Researcher: The target is CarD, a bacterial RNA polymerase-binding transcription factor: MAVYPAHGVGLIEAIESQTIGGVDQSFYVMRILDNDMTIMIPTANSDNVGLRAIISADEVDKVITILKERDITITPQTWNRRYRDYMDKIKTGSVFEVSVVLRDLYLLRADKDLSYGERKMLDTAKNLLIKEISLAKEIDEQEVELQIEEIFS

The starting design is a 68-residue minibinder: SRELRAYLAMLEEAGDDLSGFTRAQFSRLFDLALAAYVFYDDFSPEEQRAFDRAFERQNAGYRAAFDQ

The predicted pose of the binder on its target:
Amino acid sequence: MAVYPAHGVGLIEAIESQTIGGVDQSFYVMRILDNDMTIMIPTANSDNVGLRAIISADEVDKVITILKERDITITPQTWNRRYRDYMDKIKTGSVFEVSVVLRDLYLLRADKDLSYGERKMLDTAKNLLIKEISLAKEIDEQEVELQIEEIFS
Amino acid sequence: SRELRAYLAMLEEAGDDLSGFTRAQFSRLFDLALAAYVFYDDFSPEEQRAFDRAFERQNAGYRAAFDQ
């Protein structure tokens, strides 16, 4: 099991070789669990794109701690800048950065109706966390979702 | 850059604006933008500008369709 930035948890099913332009290249063949898509990631690029292992149970505790933080000031920004900042965090592949995005959007939702983009970003961050926490703790995704909703209820 | 081409192609399909997009098309557009953005730092300056223009169009489309 591995985590691919923005796409989430996937299973590396094979390493395949192809000759492209006279050069042999090897690829991870990874199936994304969320949507059953198969992606091929050049092994030479895997570090550049932020492939990582699923987090530990101790790291899940840190995720929960981040989600529970309330002494937070959401800085006023233009909408495009806020979208870019959230995309930057999700692009890192860090579960902790994704947790910050989710927390901030949930707190913002308490104060106003979220825009379409904000709702999509919230759903994206939440699904990424649900999938990974579910695998790390071996709990059903529905139970993880309920626990997350309870944190912000 | 396949991810960038997929994103730009979807916006090209829309023509001048996104007024004809369904809710599902807007959702897919969001997903394509994020998938492309994973590689943004590896884009050429020209590719970065193309993404930035596309992203501005996308966000204007969201505001017009959903945000009042």

Where does it sit?

Modeller: Its second and third helices cover CarD's Tyr83, Met87, Tyr116 and Met121, with salt bridges to CarD's Arg84, Lys91 and Lys120. All structures and outcomes here are computed, not measured.

Researcher: What does Arg23Met + Asp67Lys do to the binder?

Modeller: Computed binding goes down sharply. In the parent, meaning the best design so far, Arg23 grazes CarD's Tyr116, while Asp67 touches CarD's Ser115 and hydrogen-bonds to the Tyr116 backbone. Lysine probably cannot keep that bond, but the variant has no reliable pose to inspect.

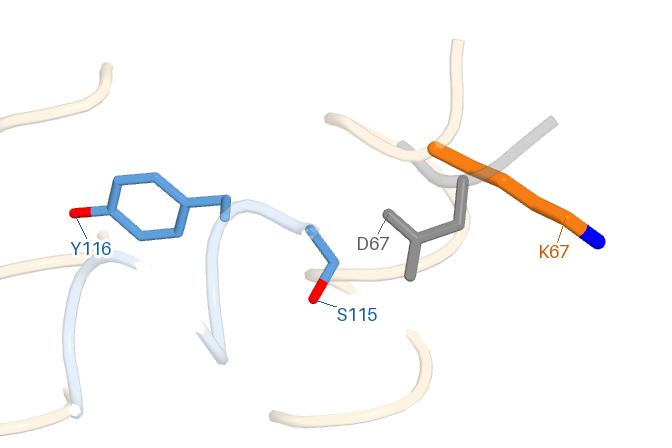
Asp67Lys beside CarD's Ser115 and Tyr116, with the old side chain gray, the new orange and target residues blue. Here and below, any dashes link polar atoms that lie close in one sampled model; the text follows the consensus of the predictions, so the two can differ.

Researcher: And Phe30Val + Phe55His?

Modeller: That is a much poorer predicted binder, with no dependable placement. The parent's Phe30 lies against CarD's Tyr83, Lys120 and Met121, and its Phe55 against CarD's Tyr83 and Met87. Shrinking one and making the other polar may loosen this hydrophobic cluster.

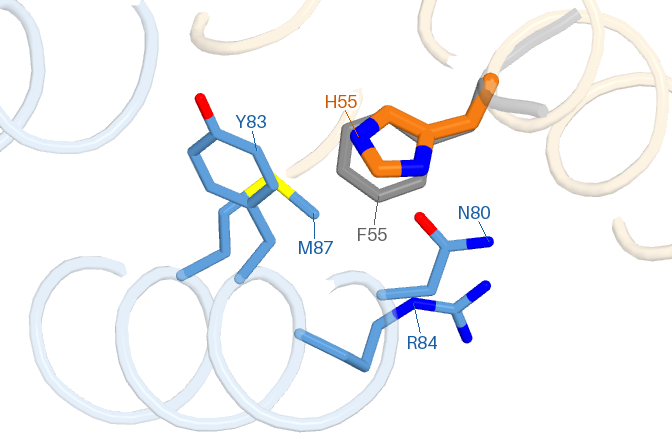
Phe55His, overlaid on the parent's pose, near CarD's Tyr83 and Met87.

Researcher: What about Phe30Trp + Asp41Asn + Tyr62Arg + Phe66Leu?

Modeller: Predicted binding is reduced, and the pose is uncertain. Asparagine lacks the charge for Asp41's salt bridge to CarD's Lys91, two rings that met CarD's Tyr116 disappear, and tryptophan may crowd Phe30's place. Any of these could contribute.

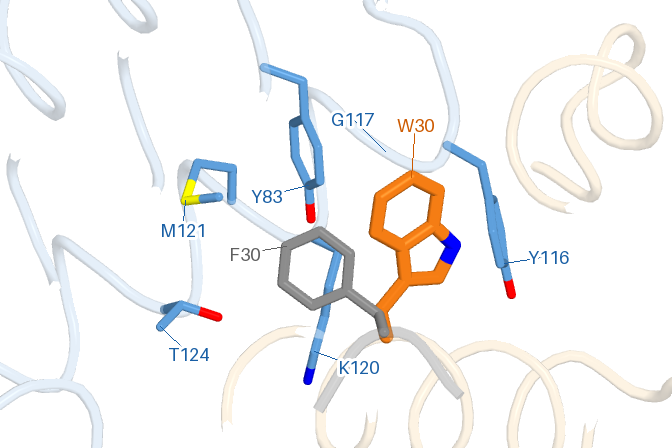
Phe30Trp among CarD's Tyr83, Lys120, Met121 and Thr124.

Researcher: How does Phe30Val + Val38Phe + Asp41Glu + Phe51Tyr fare?

Modeller: The predicted effect is strongly negative. The binder again loses the Phe30 ring, while Val38, against CarD's Pro5, grows bulkier and the acid facing CarD's Lys91 lengthens. Phe51 has no consistent contact in the parent. Without a trustworthy pose, the cause stays open.

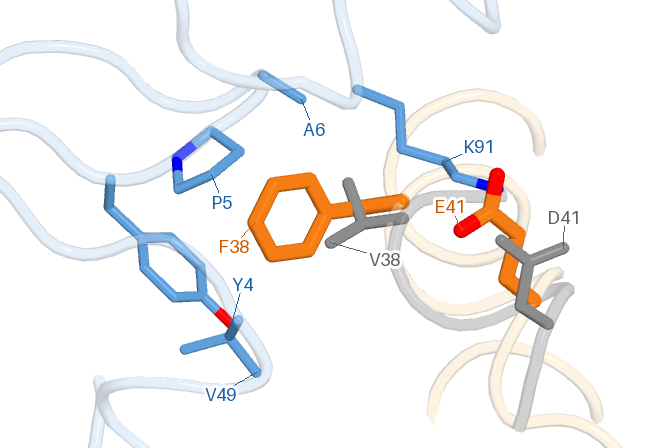
Val38Phe + Asp41Glu, overlaid on the parent's pose, near CarD's Pro5 and Lys91.

Researcher: Asp41Trp + Tyr62Leu?

Modeller: Computed binding goes down, and no clear placement emerges. Giving up the salt bridge to CarD's Lys91, the ring against CarD's Tyr116, or both could explain it.

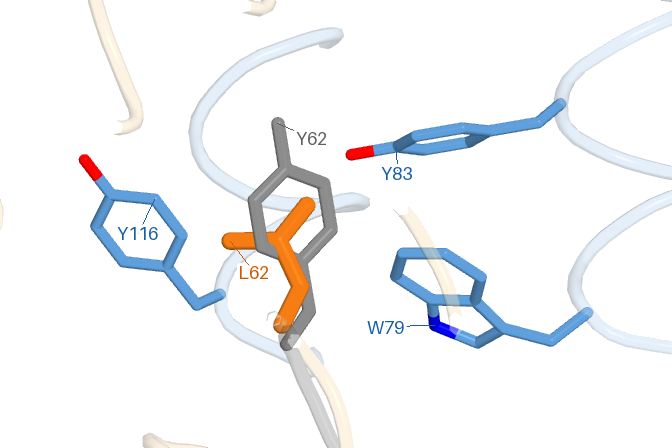
Tyr62Leu near CarD's Trp79, Tyr83 and Tyr116.

Researcher: What happens with Phe26Asp alone?

Modeller: Predicted binding is greatly reduced, leaving the pose unresolved. The parent's Phe26 rests on CarD's Tyr116. A short, charged side chain probably loses that packing and is costly to shield from water.

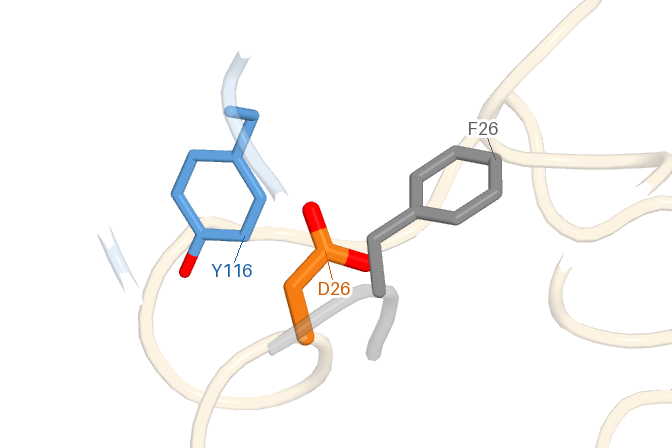
Phe26Asp beside CarD's Tyr116.

Researcher: And Asn59Leu?

Modeller: Computed binding goes up, and this variant becomes the parent. Asparagine hydrogen-bonds to CarD's Asn80 and touches its Tyr83; leucine packs against both. Nonpolar contact apparently suits this spot better, even though the binder's Asp31 also loses its salt bridge to CarD's Lys120.

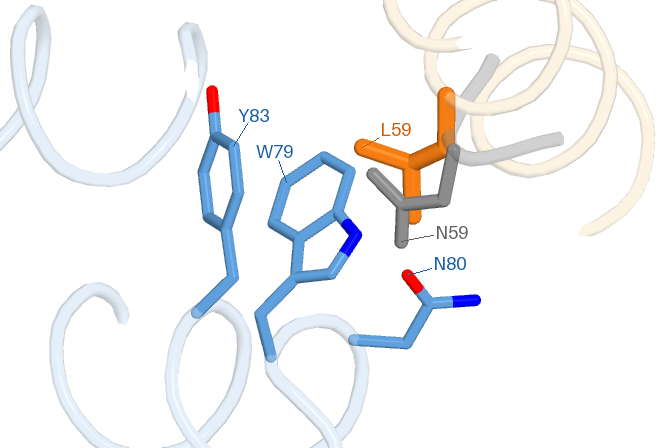
Asn59Leu near CarD's Trp79, Asn80 and Tyr83.

Researcher: What about Phe30His + Phe55Leu?

Modeller: It is a better predicted binder, so both carry forward. His30 keeps phenylalanine's contacts with CarD's Lys120 and Met121, lies against its Tyr83, and hydrogen-bonds to its Tyr83, Thr124 and Lys120 backbone. Leu55 preserves the packing on CarD's Tyr83 and Met87. Elsewhere, binder Gln58 gains a hydrogen bond to Tyr83, and binder Leu34 trades CarD's Ala6 for Thr124. A ring with polar nitrogens plausibly helps, though neither substitution is isolated.

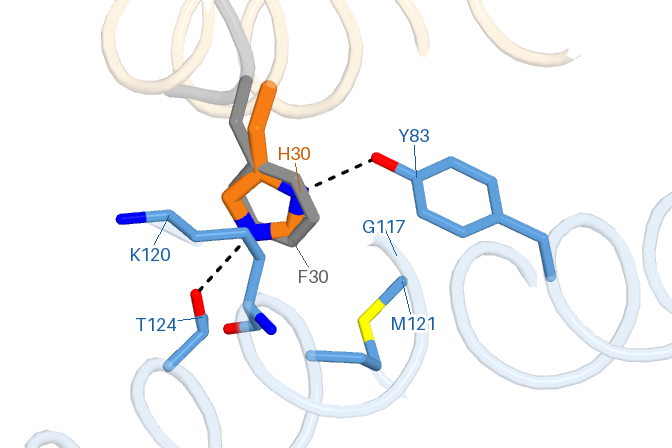
Phe30His among CarD's Tyr83, Lys120, Met121 and Thr124.

Researcher: Ala35Glu?

Modeller: Predicted binding is essentially unchanged, so the parent stays. Glutamate reaches CarD's His7, which alanine only brushes, but the added contact brings no evident benefit.

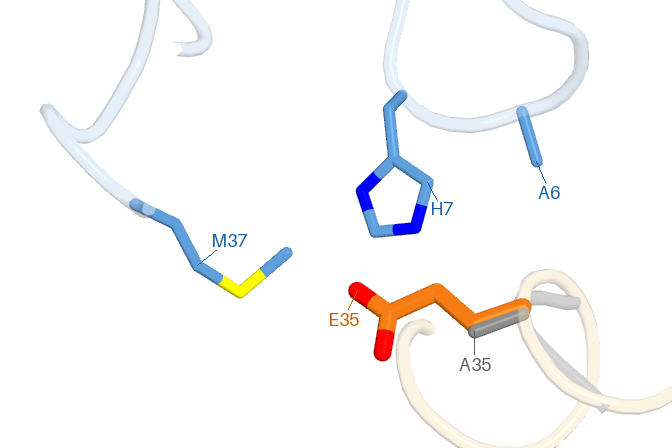
Ala35Glu near CarD's Ala6 and His7.

Researcher: How does Arg2Asn + Leu34Val + Leu59His + Asp67Ser do?

Modeller: Computed binding goes down steeply, and the binder sits differently. Position 34 leaves CarD's Met87, Ile90 and Thr124 for its Tyr4, Pro5 and Lys91. Position 59 leaves CarD's Trp79, Asn80 and Tyr83 for its Ile39 and Met40. Asp67's bond to CarD's Tyr116 goes, as does Arg2's faint contact. The new contacts probably reflect the overall shift more than local preferences.

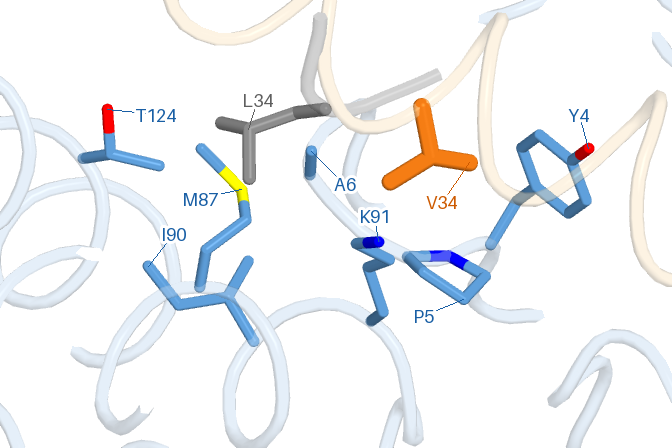
Leu34Val with CarD's Tyr4, Pro5, Met87, Ile90 and Lys91.

Researcher: And Phe39Glu + Asp42Phe + Phe51Tyr + Tyr62Phe?

Modeller: The predicted effect is positive, and all four join the parent. Phe42 reaches CarD's Val49, where aspartate has no stable contact, and Phe62 keeps tyrosine's packing on CarD's Tyr116 and Gly117. Position 39 stays marginal, position 51 eases away from CarD's Met87, and binder Leu34 regains CarD's Ala6. The added hydrophobic contact may help, but the credit cannot be divided.

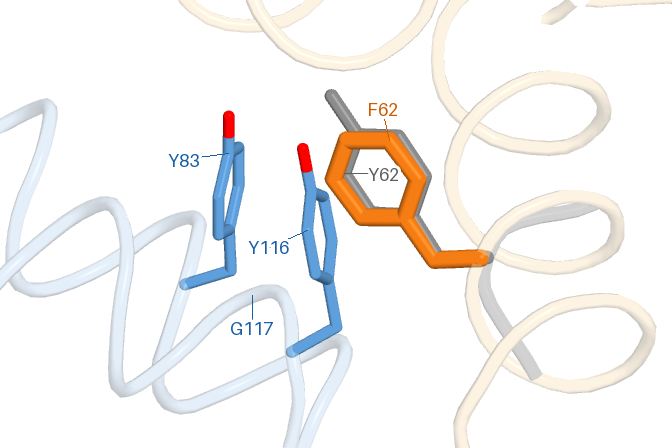
Tyr62Phe near CarD's Tyr83, Tyr116 and Gly117.

Researcher: What does Arg23Glu + Ala35Glu do?

Modeller: Predicted binding is improved, making this the parent. Where arginine skims CarD's Tyr116, Glu23 packs against it and forms hydrogen bonds, one involving backbone. Glu35 again meets CarD's His7. Since Ala35Glu alone is neutral in an earlier parent, Glu23 is the likelier contributor.

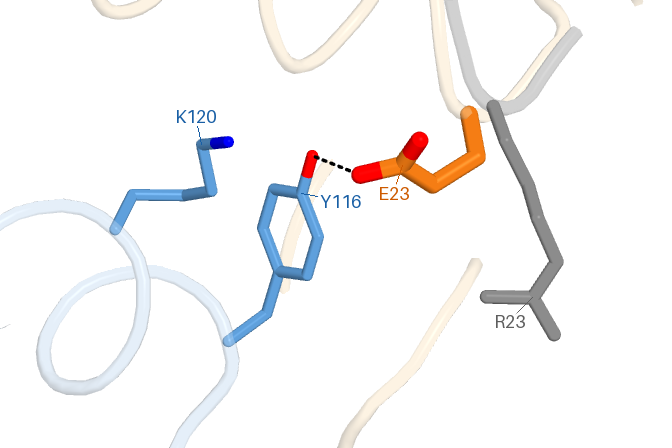
Arg23Glu beside CarD's Tyr116 and Lys120.

Researcher: Phe66His + Asp67Lys?

Modeller: This is a far poorer predicted binder. Position 66 slips from CarD's Tyr116 to Ser115, and Lys67 loses aspartate's hold on both. Binder Glu23 and His30 each lose a hydrogen bond too, and binder Leu34 parts from CarD's Thr124. That suggests this end of the binder steadies the wider interface.

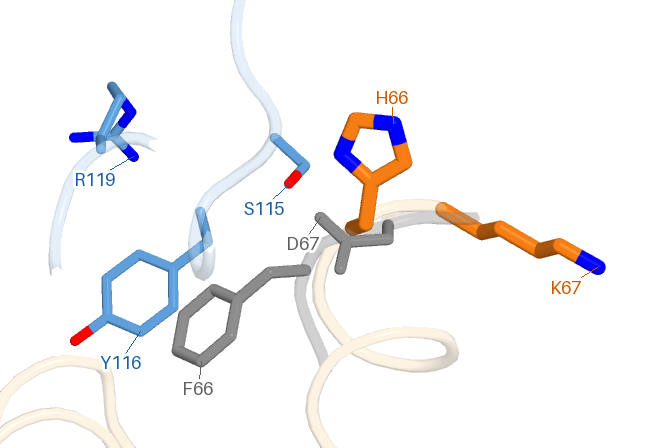
Phe66His + Asp67Lys near CarD's Ser115, Tyr116 and Arg119.

Researcher: What about Glu56Asp?

Modeller: The predicted effect is about neutral, and the parent is kept. Neither acid contacts CarD consistently here. Binder Tyr37 and Tyr40 lose hydrogen bonds to CarD's Arg84, perhaps offset by binder Leu55 reaching that arginine and binder Phe42 reaching CarD's Asn45.

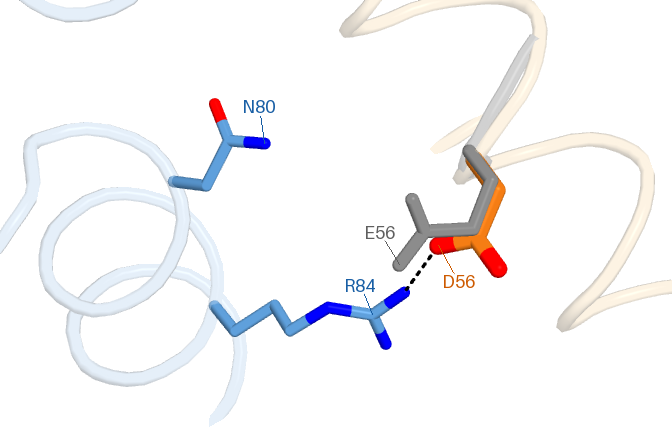
Glu56Asp near CarD's Asn80 and Arg84.

Researcher: And Glu23Gln + Ser27Asn + Leu55Val + Phe62Val?

Modeller: Predicted binding is much reduced, with no convincing pose. The parent's Glu23, Ser27 and Phe62 all engage CarD's Tyr116, and Ser27 also bonds to CarD's Lys120. The amides may disturb that network, while the valines may fall short of CarD's Tyr83, Met87 and Tyr116.

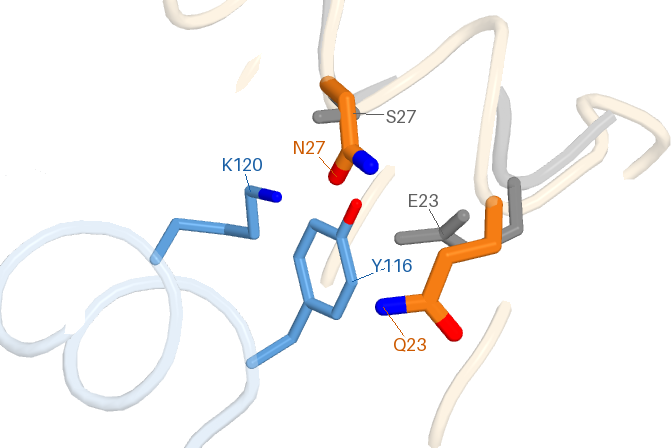
Glu23Gln + Ser27Asn, overlaid on the parent's pose, beside CarD's Tyr116 and Lys120.

Researcher: How does Glu35Lys + Tyr37Glu + Asp52Tyr + Asp67Ser fare?

Modeller: Computed binding goes far down, and the variant cannot be placed reliably. The parent's Tyr37 spans CarD's Arg84, Met87, Asp88 and Lys91, hydrogen-bonding to Arg84 and Asp88; glutamate there could repel Asp88. The variant also removes the acids contacting CarD's His7, Arg84 and Tyr116 backbone, so several losses may combine.

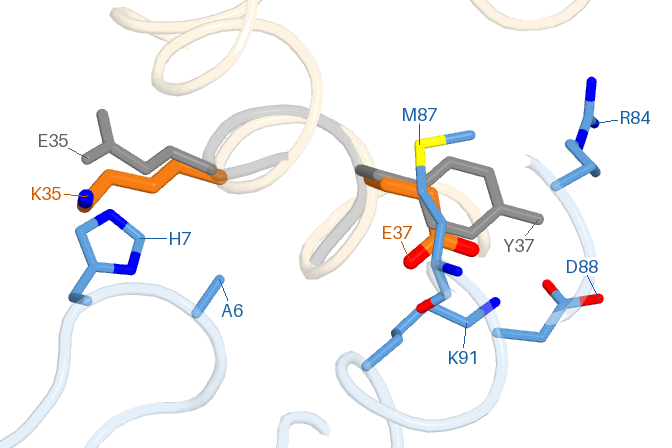
Tyr37Glu + Glu35Lys, overlaid on the parent's pose, near CarD's His7, Arg84, Asp88 and Lys91.

Researcher: Which design is best overall?

Modeller: The one carrying Arg23Glu + Phe30His + Ala35Glu + Phe39Glu + Asp42Phe + Phe51Tyr + Phe55Leu + Asn59Leu + Tyr62Phe. It is a far better predicted binder than the start, with a confidently modelled interface: SRELRAYLAMLEEAGDDLSGFTEAQFSRLHDLALEAYVEYDFFSPEEQRAYDRALERQLAGFRAAFDQ

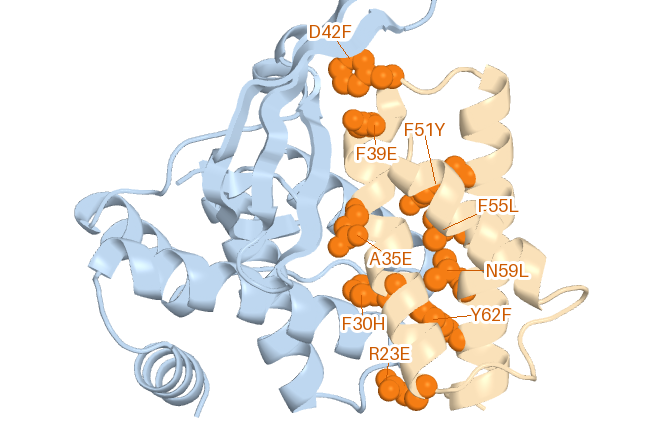
The final complex, with CarD pale blue, the binder pale orange and side chains that differ from the start as orange spheres.

Researcher: So what does CarD want from a binder?

Modeller: The predictions favor surrounding CarD's Tyr116 with aromatic rings at binder positions 26, 62 and 66, plus hydrogen bonds from Glu23, Ser27 and Asp67. Around CarD's Tyr83, Met87 and Thr124, they favor a hydrogen-bonding histidine at binder position 30 and leucines at 34, 55 and 59. The binder's Tyr37, Asp41 and Asp52 complement CarD's charged Arg84, Asp88 and Lys91, and its Phe42 extends the nonpolar contact to CarD's Val49.

They disfavor aspartate at binder position 26 and, on evidence from combined substitutions only, valine at 30, lysine or serine at 67, nonaromatic residues at 62, and removing the acids at 41 and 52.